# Designing a minibinder against general stress protein

The target was general stress protein: MNWLPIESLADLNKAVEDSNMEETKAVLIFKHSTRCAISSTAKFRLESFWENDENFPTYYLDLIKFRELSNKIANDFNVRHESPQALVIKGGKCIYHSSHLSISVKNIFALVKN

The starting minibinder was: NEEEFEELIEGLDDEFKEFLKKLEKRLKNKSLEELEEALRQFEEAYESALEELKEEDTKKRREYVVQLKVIIKIIKKVYEKKKAEEQ

Backbone model:
Amino acid sequence: MNWLPIESLADLNKAVEDSNMEETKAVLIFKHSTRCAISSTAKFRLESFWENDENFPTYYLDLIKFRELSNKIANDFNVRHESPQALVIKGGKCIYHSSHLSISVKNIFALVKN
Amino acid sequence: NEEEFEELIEGLDDEFKEFLKKLEKRLKNKSLEELEEALRQFEEAYESALEELKEEDTKKRREYVVQLKVIIKIIKKVYEKKKAEEQ
């Protein structure tokens, strides 16, 4: 996977803007706790099965460093914060989220199949 | 009960089952100390998940408990084998 960092409001805005582009299937935002074994396991699962697609960019948020941005995501998308958490964004809206060990690549890709 | 537990295991999808094989390979590269810390964290999450399941029994909470239990079993297996090799 080619992770794009979310480290600022500008980075978050870029992810949302990407989700509005005609060619973009969706955008993944993954909230990661770098000191958590469950979060590292979920990240490993994403990386193990993810098929890179230029029209499905993948963003990464470090929950330890960027708690304010994590809170903003929860508020803006109206999705209760969880750690780890995967959010799928399309048209500036969260169309799907999952957390902990429920995070599944197959389920995420099912959302963007025609 | 045991029948519900086995149904939950059978209900785990093929991606998760394939993931467990990849996870075991990754865990074999971890030190004893790293495996001990992972085990501590997964066991803590398991105890919390059991408490939540007792408060409200849902399919999602049952699946999480099963996933945690299976991963804990794999960590313990790798840990004990590595510990025996280091004598």
């Amino acid at each position: 996977m080619n992770w794009l960092p979310i480290e600022s409001l500008a980075d978050l805005n870029k992810a949302v803007e990407d989700s509005n582009m005609e060619e973009t299937k969706a955008v993944l935002i993954f909230k990661h706790s770098t000191r958590c074994a469950i979060s590292s396991t979920a990240k490993f699962r994403l990386e193990s099965f993810w098929e890179n697609d230029e029209n499905f960019p993948t963003y990464y948020l470090d929950l330890i460093k960027f708690r304010e941005l994590s809170n903003k995501i929860a508020n803006d998308f109206n999705v209760r914060h969880e750690s780890p958490q995967a959010l799928v964004i399309k048209g500036g809206k969260c169309i799907y989220h999952s957390s902990h060990l429920s995070i599944s690549v197959k389920n995420i890709f099912a959302l963007v199949k025609n | 009960n045991e029948e519900e537990f086995e149904e939950l295991i059978e209900g785990l999808d093929d991606e998760f089952k394939e993931f467990l094989k990849k996870l075991e390979k990754r865990l074999k590269n971890k030190s004893l100390e790293e495996l001990e810390e992972a085990l501590r964290q997964f066991e803590e999450a398991y105890e919390s998940a059991l408490e939540e399941l007792k408060e409200e029994d849902t399919k999602k909470r049952r699946e999480y408990v099963v996933q945690l239990k299976v991963i804990i079993k794999i960590i313990k297996k790798v840990y004990e084998k590595k510990k025996a090799e280091e004598q």

Every structure and binding verdict here was computed, not measured in an experiment.

## Candidate 1

The binder changes F16→E, F19→L and R26→I gave a design far inferior to the start by the score. On binder helix 2, F16 had rested against target R45, F19 had covered target T41, F44, R45 and F49, and R26 had reached target F44. No reliable binding arrangement emerged. Removing two aromatic rings may have cost too much, though no single change could be blamed.

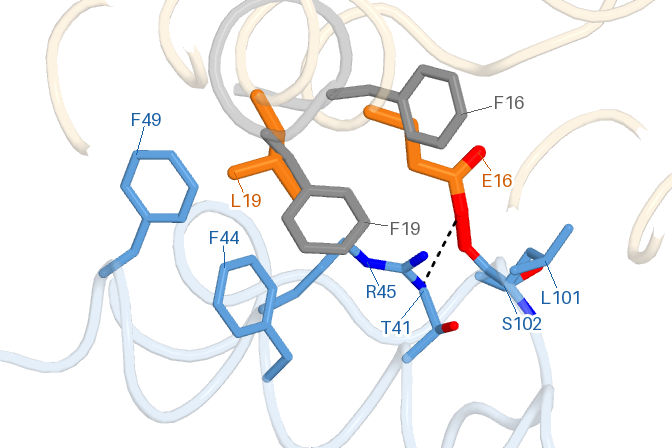
Binder F19→L and F16→E are shown with old side chains in gray, new ones in orange, and target T41, F44, R45, F49, L101 and S102 in blue. Each close-up shows one of several predicted models, with close polar atoms joined by dashes; the text counts only contacts that most of the models share.

## Candidate 2

With E18→P, F19→M and I71→V, the binder scored about level with the start, which remained the current lead. Proline kept the contact with target F49. Methionine reached target R45 and F49 but not T41 or F44, and the shorter valine only grazed target L101. Binder E15 lost its hydrogen bond to target S104, but gains elsewhere, including a salt bridge from binder D14 to target K106, may have offset the losses.

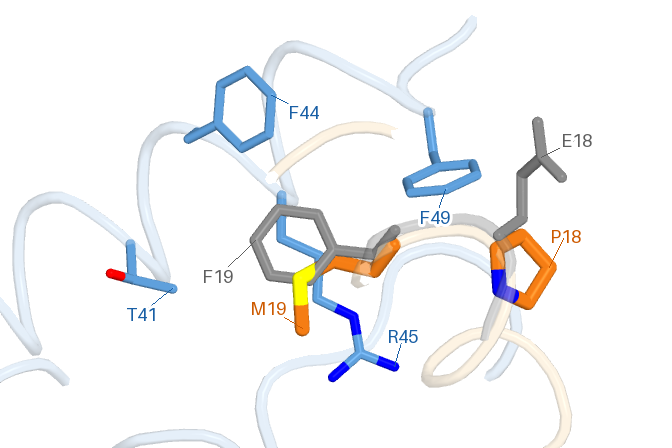
Binder F19→M and E18→P are shown beside target T41, F44, R45 and F49.

## Candidate 3

Pairing F19→L with L68→T produced a design superior by the score, and both changes were carried forward. Leucine retained target F44, R45 and F49 while giving up T41, and binder L23 now met target F44. The smaller threonine scarcely reached target L101, against which L68 had packed. Helix 2 may have settled more comfortably around the leucine, but neither change was tested alone.

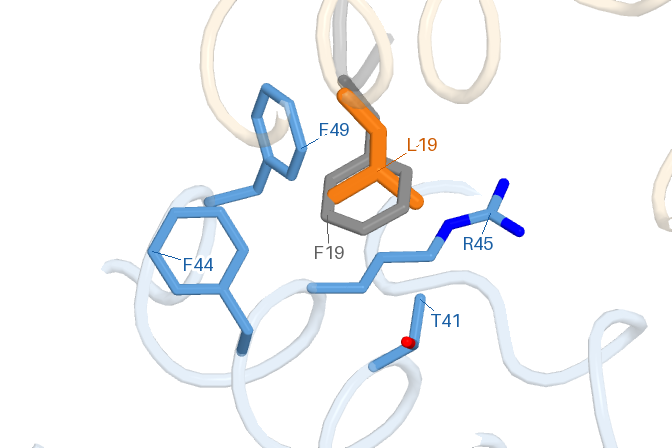
Binder F19→L is shown among target T41, F44, R45 and F49.

## Candidate 4

D13→S, F16→M and I71→Y were together computed to be highly unfavorable against the current lead. Binder D13 had formed a salt bridge with target R45, F16 had packed against that arginine, and I71 had touched target L101. The variant could not be placed with confidence. Losing a charge and a ring around R45 was a plausible cause, as was crowding by the tyrosine.

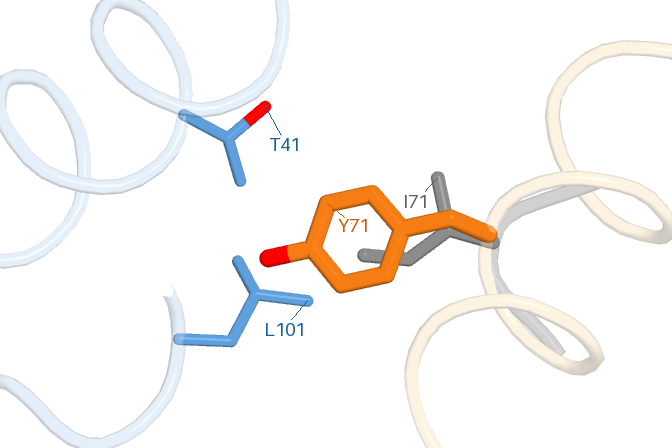
Binder I71→Y is overlaid on the earlier design's pose, near target T41 and L101.

## Candidate 5

The variant carrying E15→F and R26→K was expected to be a much weaker binder than the current lead. Binder E15 had made a salt bridge to target R45 and hydrogen bonds to target S104 and the backbone of V105 and K106. A phenylalanine side chain can supply none of these. That seemed a likelier reason for the unresolved complex than the conservative lysine substitution at a position facing target F44.

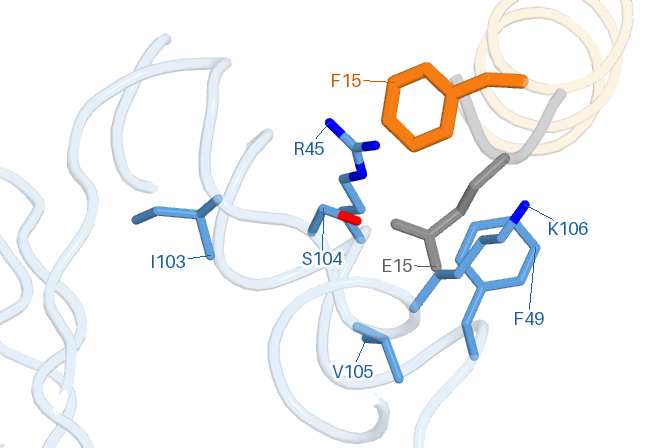
Binder E15→F is overlaid on the earlier pose, with target R45, F49 and I103 through K106.

## Candidate 6

E15→L with R26→I was far inferior to the current lead by the score. Leucine might have preserved some of the glutamate's packing against target F49 and V105, but it could neither pair with target R45 nor accept side-chain hydrogen bonds. Isoleucine also shortened the residue that had reached target F44. With no dependable pose, these remained inferences.

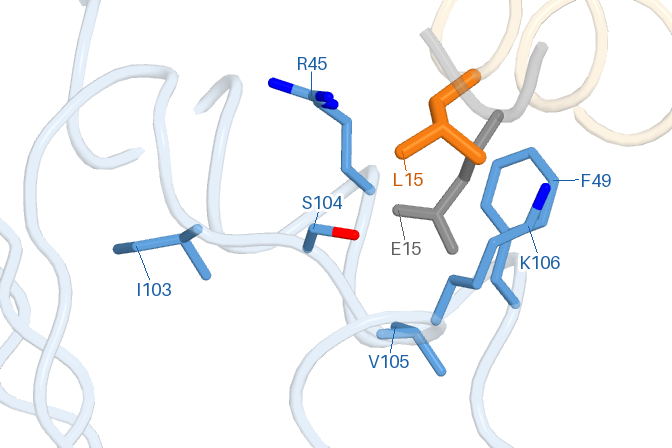
Binder E15→L is shown with target R45, F49 and I103 through K106.

## Candidate 7

Introducing F42→R and Q67→E was computed to be strongly unfavorable. In the current lead, F42 lay against target A37 and I38, while Q67 packed against target L101 and hydrogen-bonded to its backbone. No convincing complex was found. Both changes introduced charge where the binder had met nonpolar side chains, which may have made shedding water too costly.

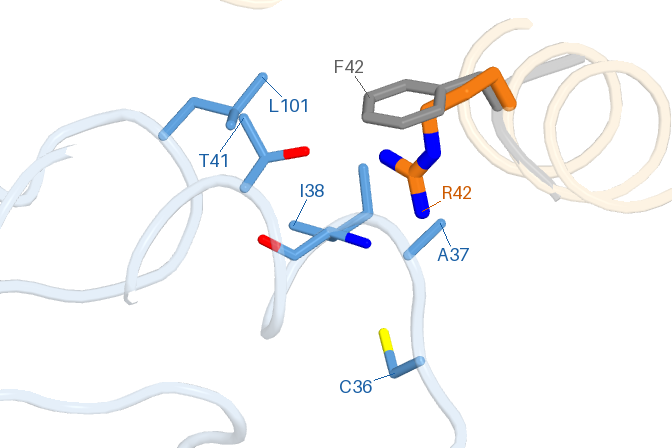
Binder F42→R is superimposed on the earlier pose, beside target C36, A37, I38, T41 and L101.

## Candidate 8

A much weaker binder was expected from D13→S, Q41→W and Y64→W. The current lead used D13 to pair with target R45, Q41 to hydrogen-bond to the backbone of target R35 and A37, and Y64 to cover target L101. The variant's placement was uncertain, perhaps because those polar interactions were removed or because two tryptophans were too bulky.

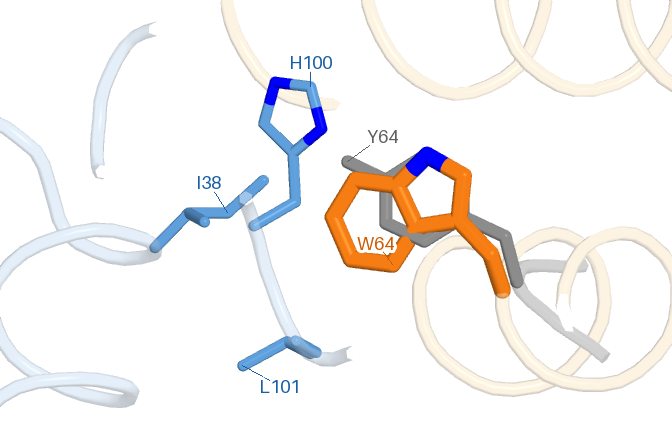
Binder Y64→W is shown near target I38, H100 and L101.

## Candidate 9

D13→E, K22→S and Q41→T left the design far inferior to the current lead by the score. Glutamate preserved the charge that had paired with target R45. Serine, however, was probably too short to replace the lysine lying across target F44, S48 and F49, and threonine may have fallen short of the target backbone at R35 and A37. No trustworthy pose was available to check either idea.

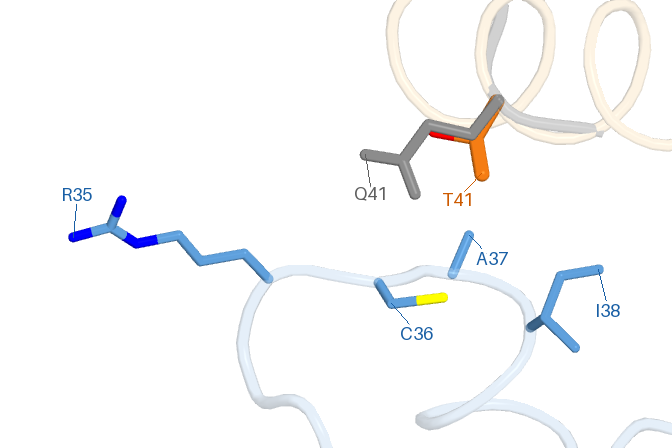
Binder Q41→T is laid onto the earlier pose, beside target R35, C36, A37 and I38.

## Candidate 10

The combination of R26→Y, Q67→R and T68→L was computed to be roughly neutral and was not retained. Tyrosine kept the contact with target F44, and the restored leucine packed against target I38 and L101, although binder A45 lost touch with I38. Arginine still met target L101 but lost the backbone hydrogen bond and brought positive charge near target R45. Added packing may have balanced the poorer polar chemistry.

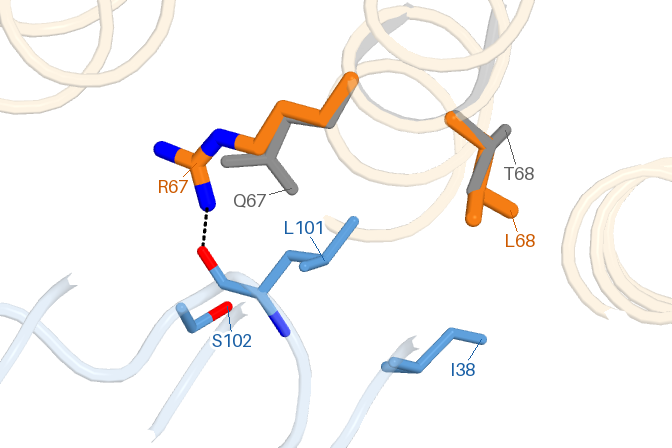
Binder Q67→R and T68→L are shown with target I38, L101 and S102.

## Candidate 11

E15→Q and A38→G were expected to make a far weaker binder than the current lead. Binder A38 had only brushed target A37, whereas E15 had engaged target R45, F49 and S104 through K106. Glutamine has nearly glutamate's shape without its charge, so the absence of a settled pose suggested that the charge mattered. Glycine could also have loosened binder helix 3.

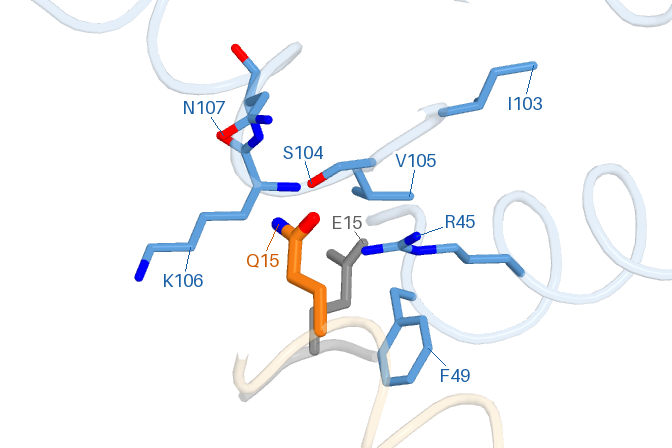
Binder E15→Q is overlaid on the earlier pose, with target R45, F49 and I103 through N107.

## Candidate 12

By the score, L19→H with I71→V was greatly inferior to the current lead. Binder L19 had sat among target F44, R45 and F49, and I71 against target L101; the new contacts could not be assigned reliably. Since valine had been tolerated in candidate 2, albeit with different partners, suspicion fell on the polar histidine at a largely hydrophobic patch.

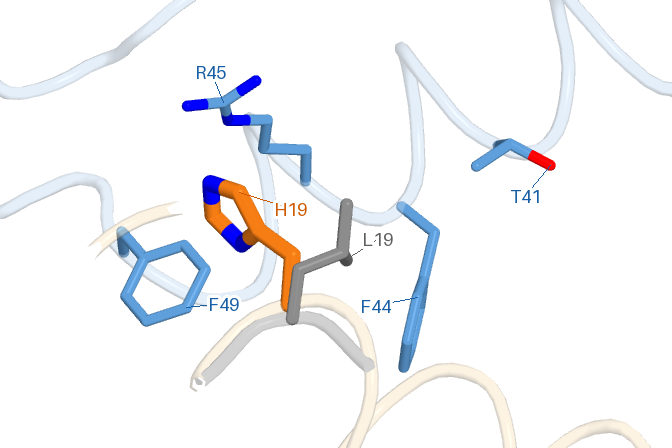
Binder L19→H is superimposed on the earlier pose, among target T41, F44, R45 and F49.

## Candidate 13

Together, L23→I, A38→R and Q41→L were computed to be very unfavorable. Isoleucine still met target F44, while arginine found no lasting partner. Leucine kept the packing against target A37 but lost glutamine's hydrogen bonds to the backbone of target R35 and A37, and binder I71 came away from target L101. The missing hydrogen bonds offered a plausible explanation.

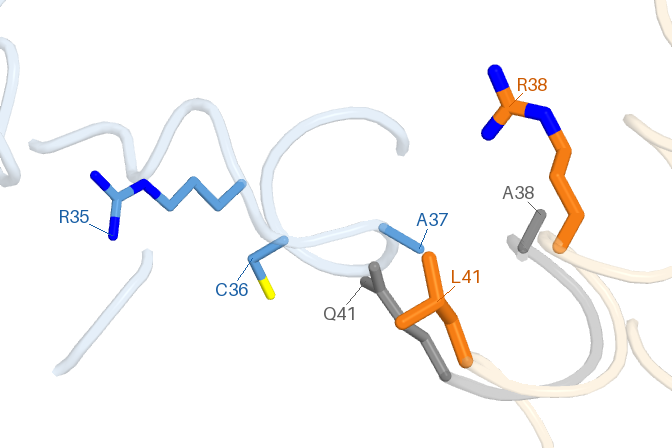
Binder Q41→L and A38→R are shown beside target R35, C36 and A37.

## Candidate 14

With F16→L and Q67→N, the design was expected to be a much weaker binder than the current lead. Asparagine preserved both the packing and the backbone hydrogen bond at target L101, but leucine hardly reached target R45. Elsewhere, binder K22 lost target S48, binder L23 lost target F44, and binder Q41 lost its hydrogen bond to target R35. The two shorter side chains may have shifted how the whole binder sat.

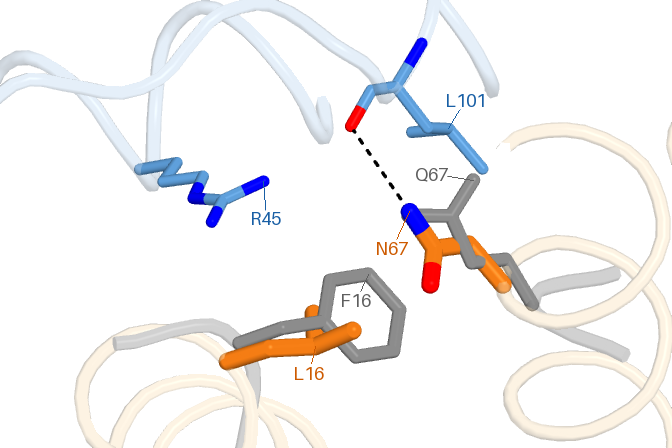
Binder Q67→N and F16→L are shown with target R45 and L101.

## Candidate 15

E15→H, L23→W and A45→W proved far inferior to the current lead by the score. Histidine removed the carboxylate that had linked target R45 with S104 through K106, while tryptophans replaced smaller residues lying against target F44 and I38. No pose was well supported. The result fitted the other E15 replacements, although crowding could have contributed.

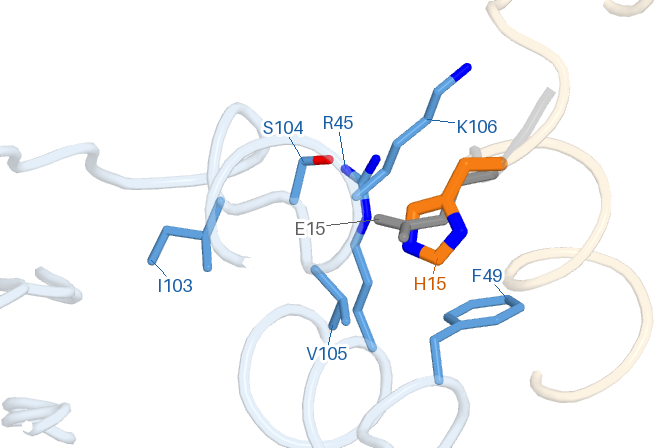
Binder E15→H is laid onto the earlier pose, with target R45, F49 and I103 through K106.

## Candidate 16

G11→N, R26→F and L27→F were computed to be favorable as a set, and all three entered the current lead. Where arginine had contacted only target F44, F26 packed against both S40 and F44. Binder F27 just brushed target T41, and position 11 had no stable target contact before or after. Binder L23 gained target T41, while binder A45 lost target I38. Broader nonpolar coverage around F44 may have helped, though the changes were not separated.

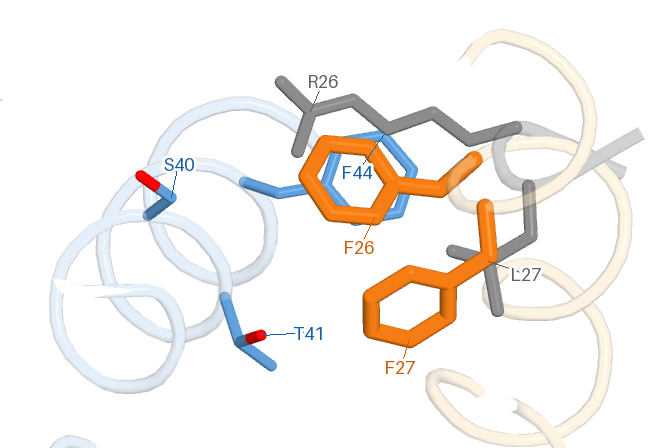
Binder R26→F and L27→F are shown beside target S40, T41 and F44.

## Candidate 17

L8→R and D14→E made essentially no difference by the score, so the current lead stood. Neither binder position held a persistent contact with the target before or after, consistent with the neutral result.

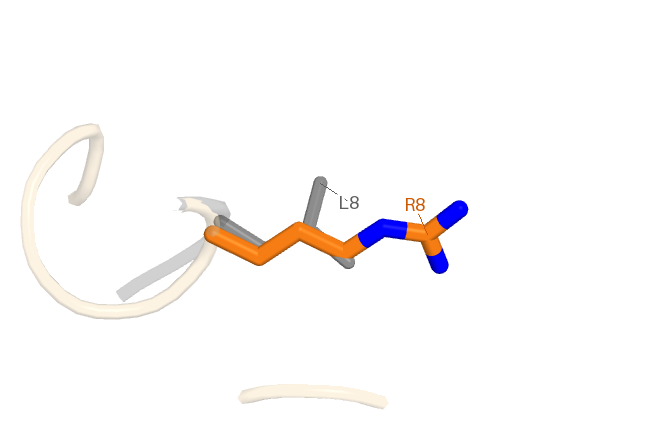
Binder L8→R is shown with no target residue close enough to draw.

## Candidate 18

The variant with L19→M, F26→L and Y64→L was inferior to the current lead by the score and was set aside. Methionine added target T41, but L26 lost target S40 and L64 lost target H100. Binder F42 gained target L101, whereas binder K22 left target S48 and F49, and binder L23 left target T41. Trading two aromatic rings for leucines probably surrendered more than the new contacts recovered.

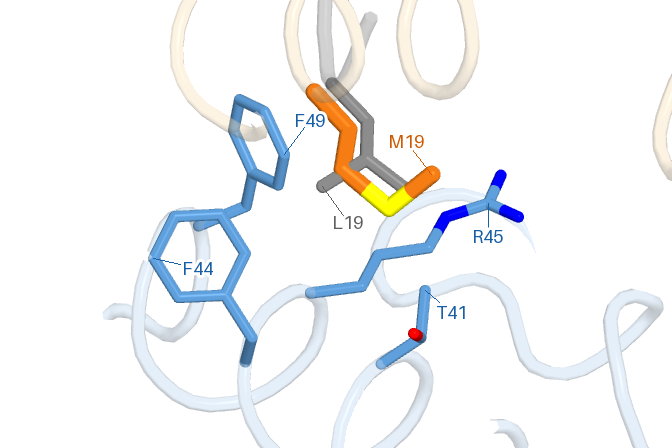
Binder L19→M is shown among target T41, F44, R45 and F49.

## The final design and what the predictions favored

Candidate 16 was the best overall and was expected to be a stronger binder than the start, with a confidently predicted interface. It carried G11→N, F19→L, R26→F, L27→F and L68→T.

Its sequence was: NEEEFEELIENLDDEFKELLKKLEKFFKNKSLEELEEALRQFEEAYESALEELKEEDTKKRREYVVQTKVIIKIIKKVYEKKKAEEQ

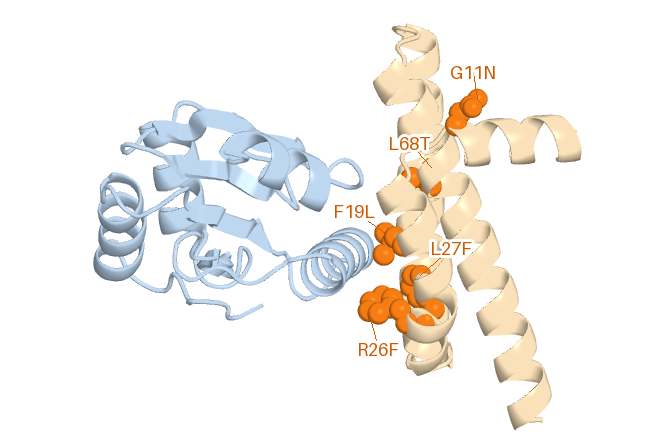
The final complex is shown with the target in pale blue, the binder in pale orange, and side chains that differ from the start as orange spheres.

The predictions favored a hydrophobic face on binder helix 2 against target T41, F44, R45 and F49. It comprised aromatic F16 and F26 and aliphatic L19 and L23, flanked by E18 and the long side chain of K22. Beyond it, binder F42 covered target A37 and I38, while binder Y64 and I71 gathered around target L101.

They also favored specific polar partners around that packing. Acidic binder D13 and E15 paired with target R45, and E15 also hydrogen-bonded to target S104 through K106. The amides of binder Q41 and Q67 engaged the target backbone, the first at R35 and A37 and the second at L101.

Because changes always came in groups, these preferences were inferences. The most consistent warning was against replacing binder E15, since every candidate that did so scored far lower. The predictions also discouraged replacing binder D13, F16 or Q41, putting polar or charged side chains at binder positions 19 and 42, and removing the rings at positions 26 and 64 together.